Mutating a minibinder against a DUF1684 domain-containing protein

The binder covered a mixed surface on the target, a DUF1684 domain-containing protein from Chloroflexota. An N-terminal helix offered polar and aromatic side chains, followed by a loop carrying aspartates. Nearby strands and a long loop toward the C-terminus added more aromatic rings. All structures and binding effects here were predicted from computer models, not measured.

Target sequence: MSHLTEFRSQKDKYFGQDHDSPLSHGQRERFNGLVYYDEASEFVFKVTPSLVDDDAEIDIPLSTGGTTSTHRWATISIELDGKQETLTVFREDKHGPLFLPFRDGTSGDETYAVGRYLEVHALEDGNLWLDFNYAYNPFCAYGDNWTCPIPPPENRIISPIRAGERLYPDPEH

Starting binder, 76 residues: MKKLKKKNKNLIKKFDKILEEYGLKDDSRRIVIVDEENGLTYLWYFDRKNGYFLVAIFDKEGNLLEVFIFGRSFPK

Predicted complex (target, then binder):
Amino acid sequence: MSHLTEFRSQKDKYFGQDHDSPLSHGQRERFNGLVYYDEASEFVFKVTPSLVDDDAEIDIPLSTGGTTSTHRWATISIELDGKQETLTVFREDKHGPLFLPFRDGTSGDETYAVGRYLEVHALEDGNLWLDFNYAYNPFCAYGDNWTCPIPPPENRIISPIRAGERLYPDPEH
Amino acid sequence: MKKLKKKNKNLIKKFDKILEEYGLKDDSRRIVIVDEENGLTYLWYFDRKNGYFLVAIFDKEGNLLEVFIFGRSFPK
Repeated sequence: MSHLTEFRSQKDKYFGQDHDSPLSHGQRERFNGLVYYDEASEFVFKVTPSLVDDDAEIDIPLSTGGTTSTHRWATISIELDGKQETLTVFREDKHGPLFLPFRDGTSGDETYAVGRYLEVHALEDGNLWLDFNYAYNPFCAYGDNWTCPIPPPENRIISPIRAGERLYPDPEH
Repeated sequence: MKKLKKKNKNLIKKFDKILEEYGLKDDSRRIVIVDEENGLTYLWYFDRKNGYFLVAIFDKEGNLLEVFIFGRSFPK
């Protein structure tokens, strides 16, 4: 079993109380926890990546305009609602963590309209571990004080992924 | 660091290596340590330059259990 429930509890304490929280002082005073789907084992995947050339630099758009440079590291295929969906995993440099910005069938309804993020784990056997129960909101979902990468078109899928963080109900715009 | 336990010094060394593996070491400034009653210890770190929040979870023997990253969001 992952430590999902305990992690969510610790994240709530941090968001509600720490001065480095992405929430404003007023938001922290009203804070009643982040909102999540229930843990769902069907949104946990172990996949073999299709690696991309290390020179595969691309620009990802930012919420405030302009772009940030990153690299396509690998593509993966996962099955959602009986369909194979392809997603690209990114890495800022050869030592950086693996990043999966995505938009899915819940975006703009149950979850943040721009999309959500997932951190991907490389396993010792060369496979990737994707646990969408850890999918999280860009801080832009909480307020306007942030610049956030926008999921690129290749990571915008129609299938809903009902796992991880849901739309935050008390944003400041 | 005031009041740093010997255990905490060892955990910080392990955490520094984790940060290095993620390419985050150069921006490390503030590590928040939270000891829980169940014996778990959480080390929290915010890389403001690169927009990462990172947390590592250690058991009571000092073994790394999990590393979580989130944020990916830059202050305006």

Each round added mutations to the parent, meaning the best design up to that point.

Round 1. With L40H+K76H, association with the target was predicted to be favored over the parent. On the binder's second strand, L40 had only grazed target E6, whereas H40 hydrogen-bonded to it. At the C-terminus, H76 kept the lysine's backbone bonds to target D144 and N145, gave up contact with T64, and added hydrogen bonds to T147 and the W146 backbone. Histidine can both donate and accept hydrogen bonds, which may have suited these polar sites. Both mutations were carried forward, with the credit undivided.

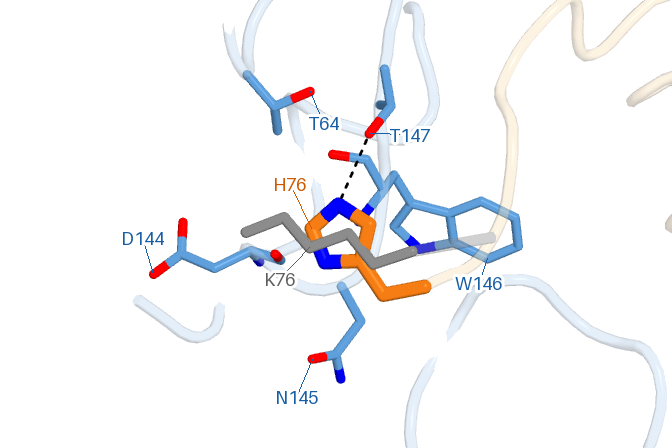
K76H beside target T64 and D144 to T147, with the old side chain gray, the new one orange and target residues blue. Here and below, any dashes link polar atoms that lie close in one sampled model; the text follows the consensus of the predictions, so the two can differ.

Round 2. Given F68L+S73L, the binder was expected to bind far worse. In the parent, F68 on the fourth strand lay against target F7 and Y134, and S73 in the tail hydrogen-bonded to the target F139 backbone. Leucine offers neither a flat ring nor a hydroxyl, but the variant could not be placed reliably, so the cause stayed uncertain. The parent was kept.

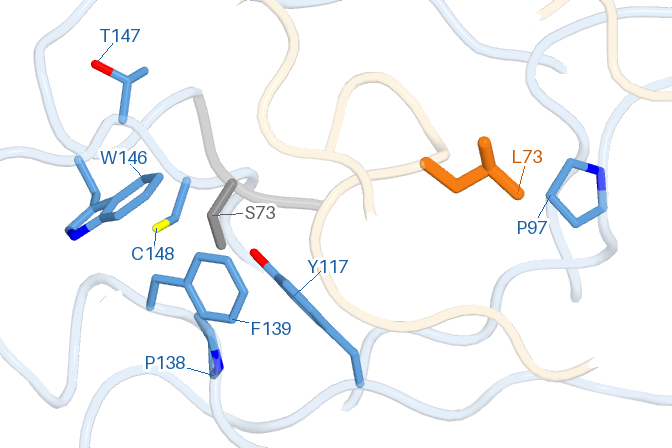
S73L laid onto the earlier design's pose, near target P138, F139 and W146.

Round 3. The binder carrying E36R+R72E underperformed the parent by a wide margin in predicted binding. On the first strand, R36 lost the glutamate's hydrogen bond to target Q10 and brought positive charge near K13. In the tail, E72 still touched target F99 and Y117, but lost the bond to the P97 backbone and sat near acidic E92. Repulsion at either site could have explained the drop. Neither mutation was kept.

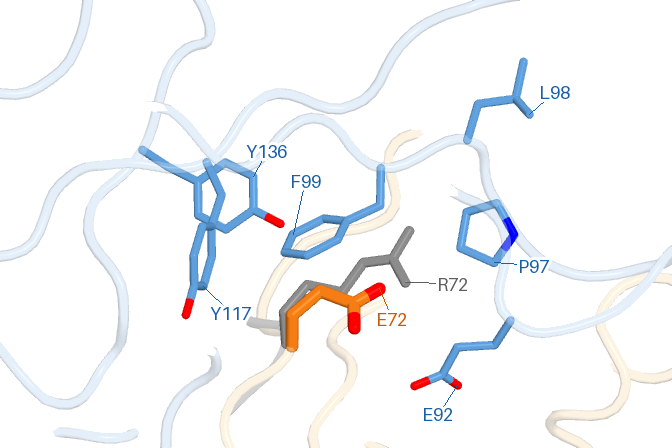
R72E among target E92, P97, F99 and Y117.

Round 4. The mutations were F46R+F74R, and they hurt predicted binding. On the second strand, R46 traded the phenylalanine's contact with target W146 for a salt bridge to D20, while binder R30 lost its bridges to target D18 and D20. R74 in the tail kept its backbone bond to target T147 but no longer rested against it. The new bridge seemed merely to displace existing ones while sacrificing aromatic packing. The parent stayed.

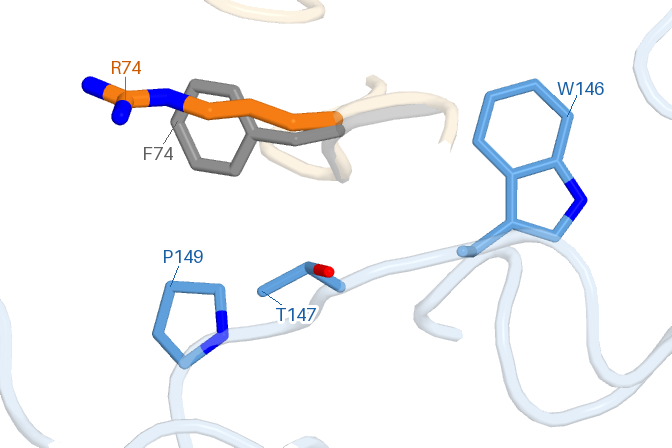
F74R near target W146, T147 and P149.

Round 5. In terms of predicted binding, K3I was a step backward. Neither side chain at this N-terminal position touched the target steadily. Elsewhere, the hydrogen bond to target Q10 passed from binder E36 to E37, but the contacts gave no clear explanation. K3 was retained.

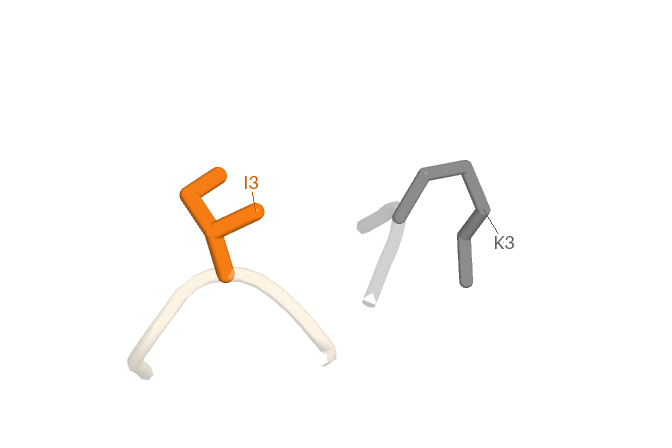
K3I with the old binder laid onto the new pose and no target residue close enough to draw.

Round 6. E66N+F70W was predicted to make a much looser binder. Both positions lay on the fourth strand, where N66 lost the glutamate's hydrogen bond to target H3. F70 had nestled among target F7, K11, F15, Y136 and F139, whereas W70 lost K11 and F15, and neighboring binder G71 lost its backbone bond to target Y136. The larger ring may have fitted this pocket poorly, though its effect was not isolated. The pair was dropped.

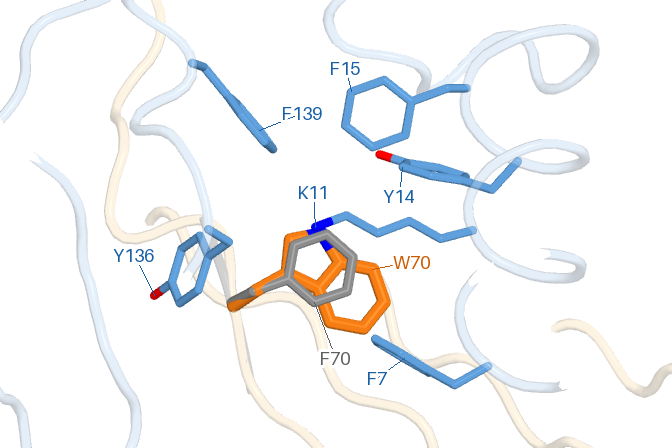
F70W among target F7, K11, F15, Y136 and F139.

Round 7. For the binder carrying F68H, modelled association was favored over the parent. H68 lay against target F7 and Y134 just as phenylalanine had, and binder F74 regained contact with target P149. A flat but more polar ring may have suited a spot near target H3, E119 and H121, although no new hydrogen bond appeared to explain the gain. This variant became the parent.

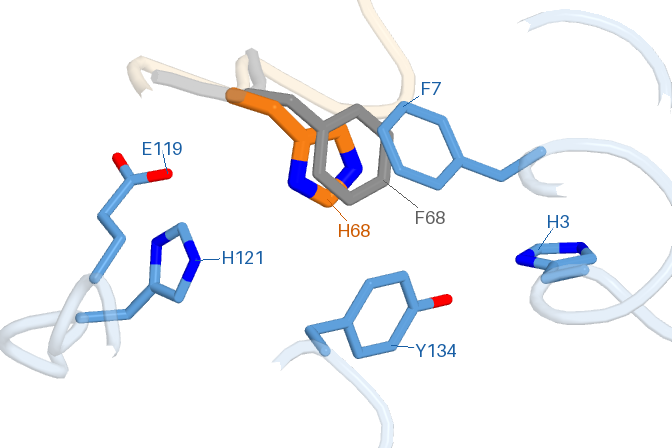
F68H with target H3, F7, E119, H121 and Y134.

Round 8. With E36Y+G71L, the binder was expected to bind much more weakly. E36 had touched target E6 and hydrogen-bonded to Q10, while G71, at the start of the tail, had skimmed target Y117, Y136, P138 and F139. No trustworthy pose emerged for the variant. Crowding at the glycine or loss of the carboxylate were both plausible causes, and the parent stood.

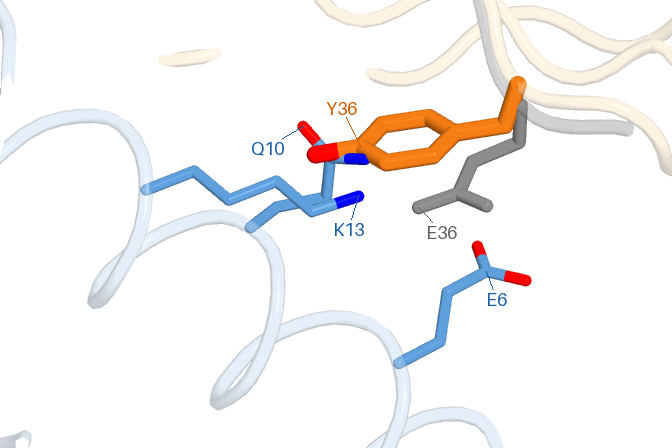
E36Y laid onto the earlier design's pose, beside target E6, Q10 and K13.

Round 9. The Y52R+I69K variant fell far short of the parent in computed binding. On the third strand, R52 lost the tyrosine's hydrogen bond to target E92. On the fourth, K69 left target P97 and lay against E119 without forming a salt bridge, and its backbone bond shifted from E119 to Y136. Replacing a branched hydrophobic side chain with a charge may have unsettled this strand. Both mutations were discarded.

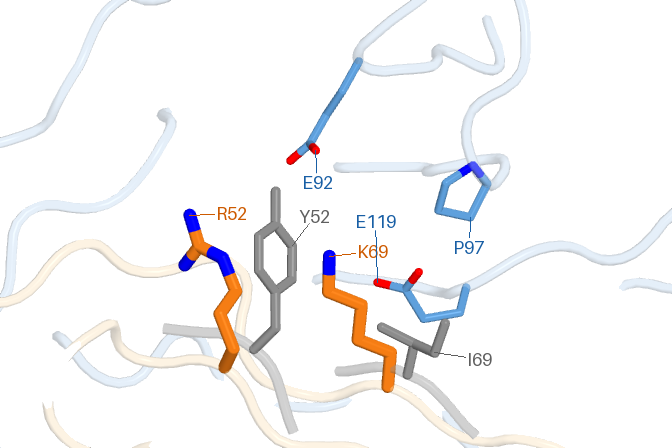
I69K and Y52R near target E92, P97 and E119.

Round 10. Next came R30M, which weakened predicted binding. From a binder loop, R30 had formed salt bridges with target D18 and D20 and leaned on H19, whereas M30 made no lasting contact. Methionine is long but uncharged, so the acidic loop probably needed the positive charge. R30 stayed.

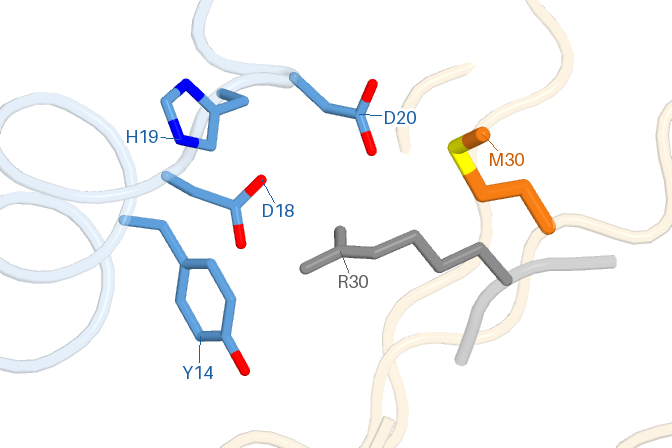
R30M beside target Y14, D18, H19 and D20.

Round 11. For predicted binding, E36D+G71A was a large step backward. The shorter D36 still touched target Q10 but lost the hydrogen bond and sat near the like charge of E6. A71 pressed against target F139, and binder Y42 lost its bond to target E6. Glutamate's reach, glycine's small size and backbone freedom, or both may have mattered. The parent was unchanged.

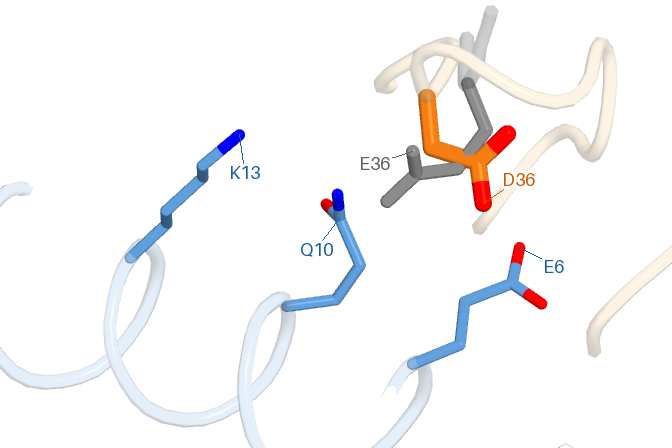
E36D beside target E6, Q10 and K13.

Round 12. Y52L left the binder neither tighter nor looser in the prediction. Leucine lost the hydrogen bond to target E92 and made no steady contact in its place. That bond therefore seemed dispensable, which pointed to I69K or the new charge at 52 as the trouble in round 9. Y52 was retained.

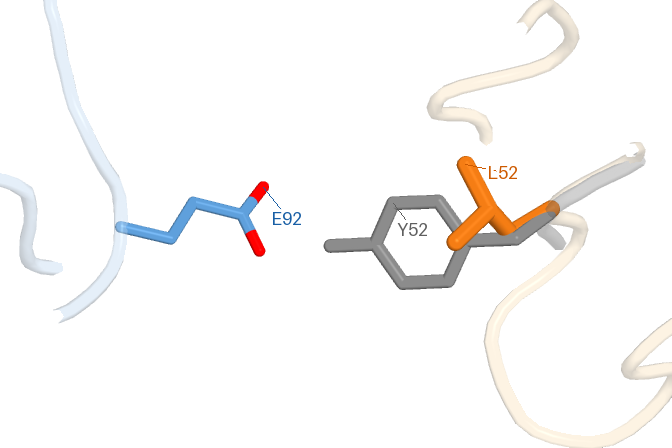
Y52L near target E92.

Round 13. With V34Q+E66D, predicted association was on par with the parent. On the first strand, V34 had brushed target Q10, and Q34 hydrogen-bonded to its backbone. The shorter D66 lost the bond to target H3. The effects may have cancelled or both been small, which suggested that losing the H3 bond was not the main problem in round 6. Neither mutation was adopted.

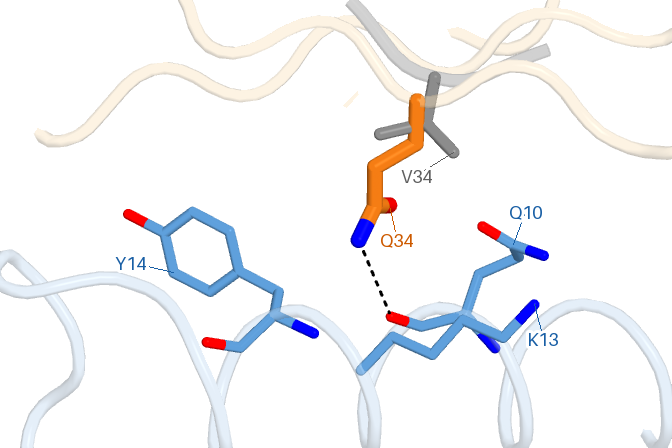
V34Q beside target Q10, K13 and Y14.

Round 14. Given R72Q+F74L, the binder was expected to bind better. Q72 stayed against target F99 and Y117 but lost the bond to the P97 backbone. L74 kept its backbone bond to target T147 while giving up packing against T147 and P149. Since these positions only lost contacts, the contacts did not explain the gain, though a neutral side chain at 72 may have sat more easily by the aromatic rings. Both mutations entered the parent.

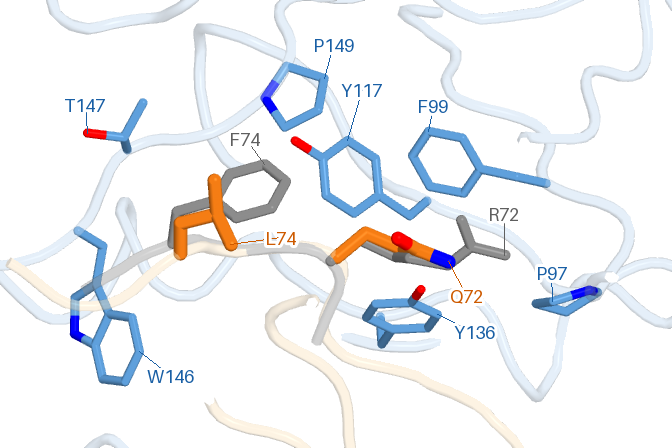
R72Q and F74L with target P97, F99, Y117, T147 and P149.

Round 15. The binder carrying K3I+Q72R underperformed the parent in modelled binding. I3 again had no steady contact, while R72 kept target F99 and Y117 and added a salt bridge to E92. Because K3I alone had already been unfavorable, the arginine could not be blamed, but its bridge did not rescue the pair. The parent was kept.

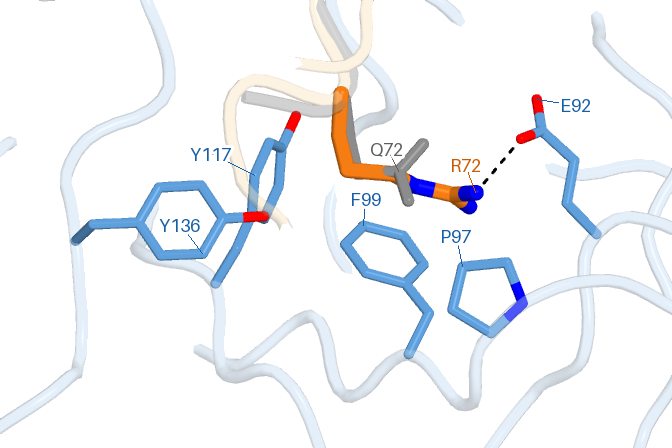
Q72R among target E92, P97, F99 and Y117.

Round 16. The pair W44F+H76K hurt predicted binding. On the second strand, F44 touched target Q10, K11 and Y14 as tryptophan had. K76 regained target T64 but lost the hydrogen bonds to T147 and the W146 backbone, and binder R30 lost its bridge to target D18. This fitted round 1 in suggesting a preference for histidine at 76, although the smaller ring at 44 could also have contributed. Both were set aside.

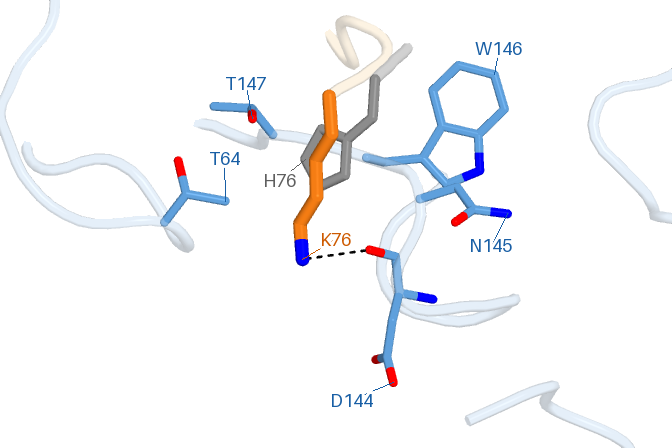
H76K beside target T64 and D144 to T147.

Round 17. In predicted binding, F70L was a step down from the parent. L70 kept only target Y136, losing F7, K11, F15 and F139. Together with round 6, this suggested that the pocket matched phenylalanine's size and shape better than a smaller or larger side chain. F70 stayed.

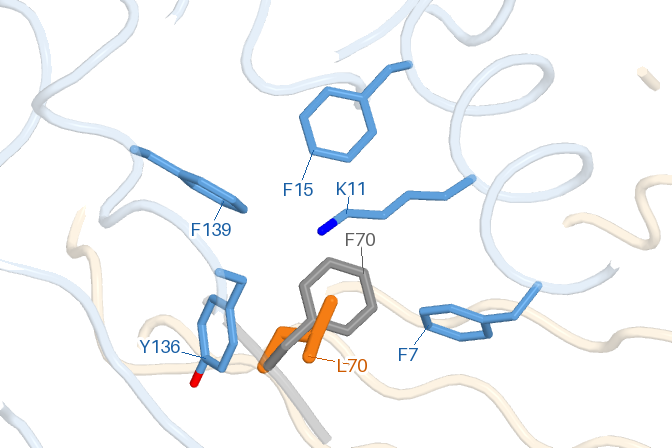
F70L among target F7, K11, F15, Y136 and F139.

The best design came from round 14 and carried L40H+F68H+R72Q+F74L+K76H. It was predicted to bind far better than the starting binder, and its interface was modelled with confidence.

Best design: MKKLKKKNKNLIKKFDKILEEYGLKDDSRRIVIVDEENGHTYLWYFDRKNGYFLVAIFDKEGNLLEVHIFGQSLPH

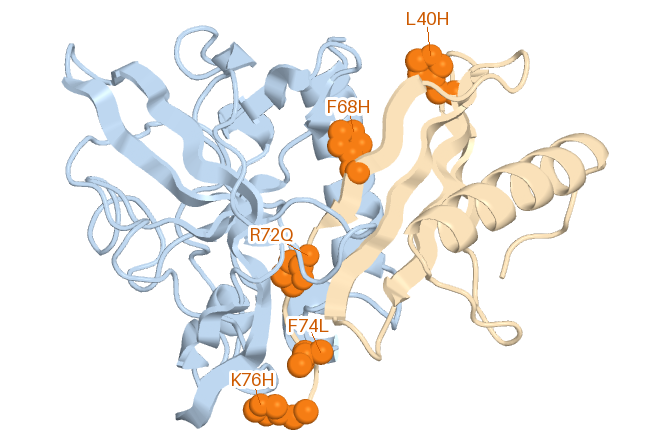
The whole final complex, with the target pale blue, the binder pale orange and the side chains that differ from the start as orange spheres.

The predictions favored a binder with phenylalanine at 70 filling the target's aromatic pocket, histidine at 68 against target F7 and Y134, and arginine at 30 facing target D18 and D20. Single mutations supported these choices, along with keeping lysine at 3 for reasons that remained unclear. On evidence from paired mutations, they also favored E36, H40 and W44 along the target helix, F46 against target W146, and hydrophobic I69 beside target P97. In the tail they favored G71, S73, neutral Q72 with L74, and H76 hydrogen-bonded to the target loop from D144 to T147. Binder position 52 tolerated leucine. The changes to avoid were resizing F70, removing the charge at 30, placing like charges together and, more tentatively, enlarging G71 or S73. An added salt bridge was not enough to earn better predicted binding.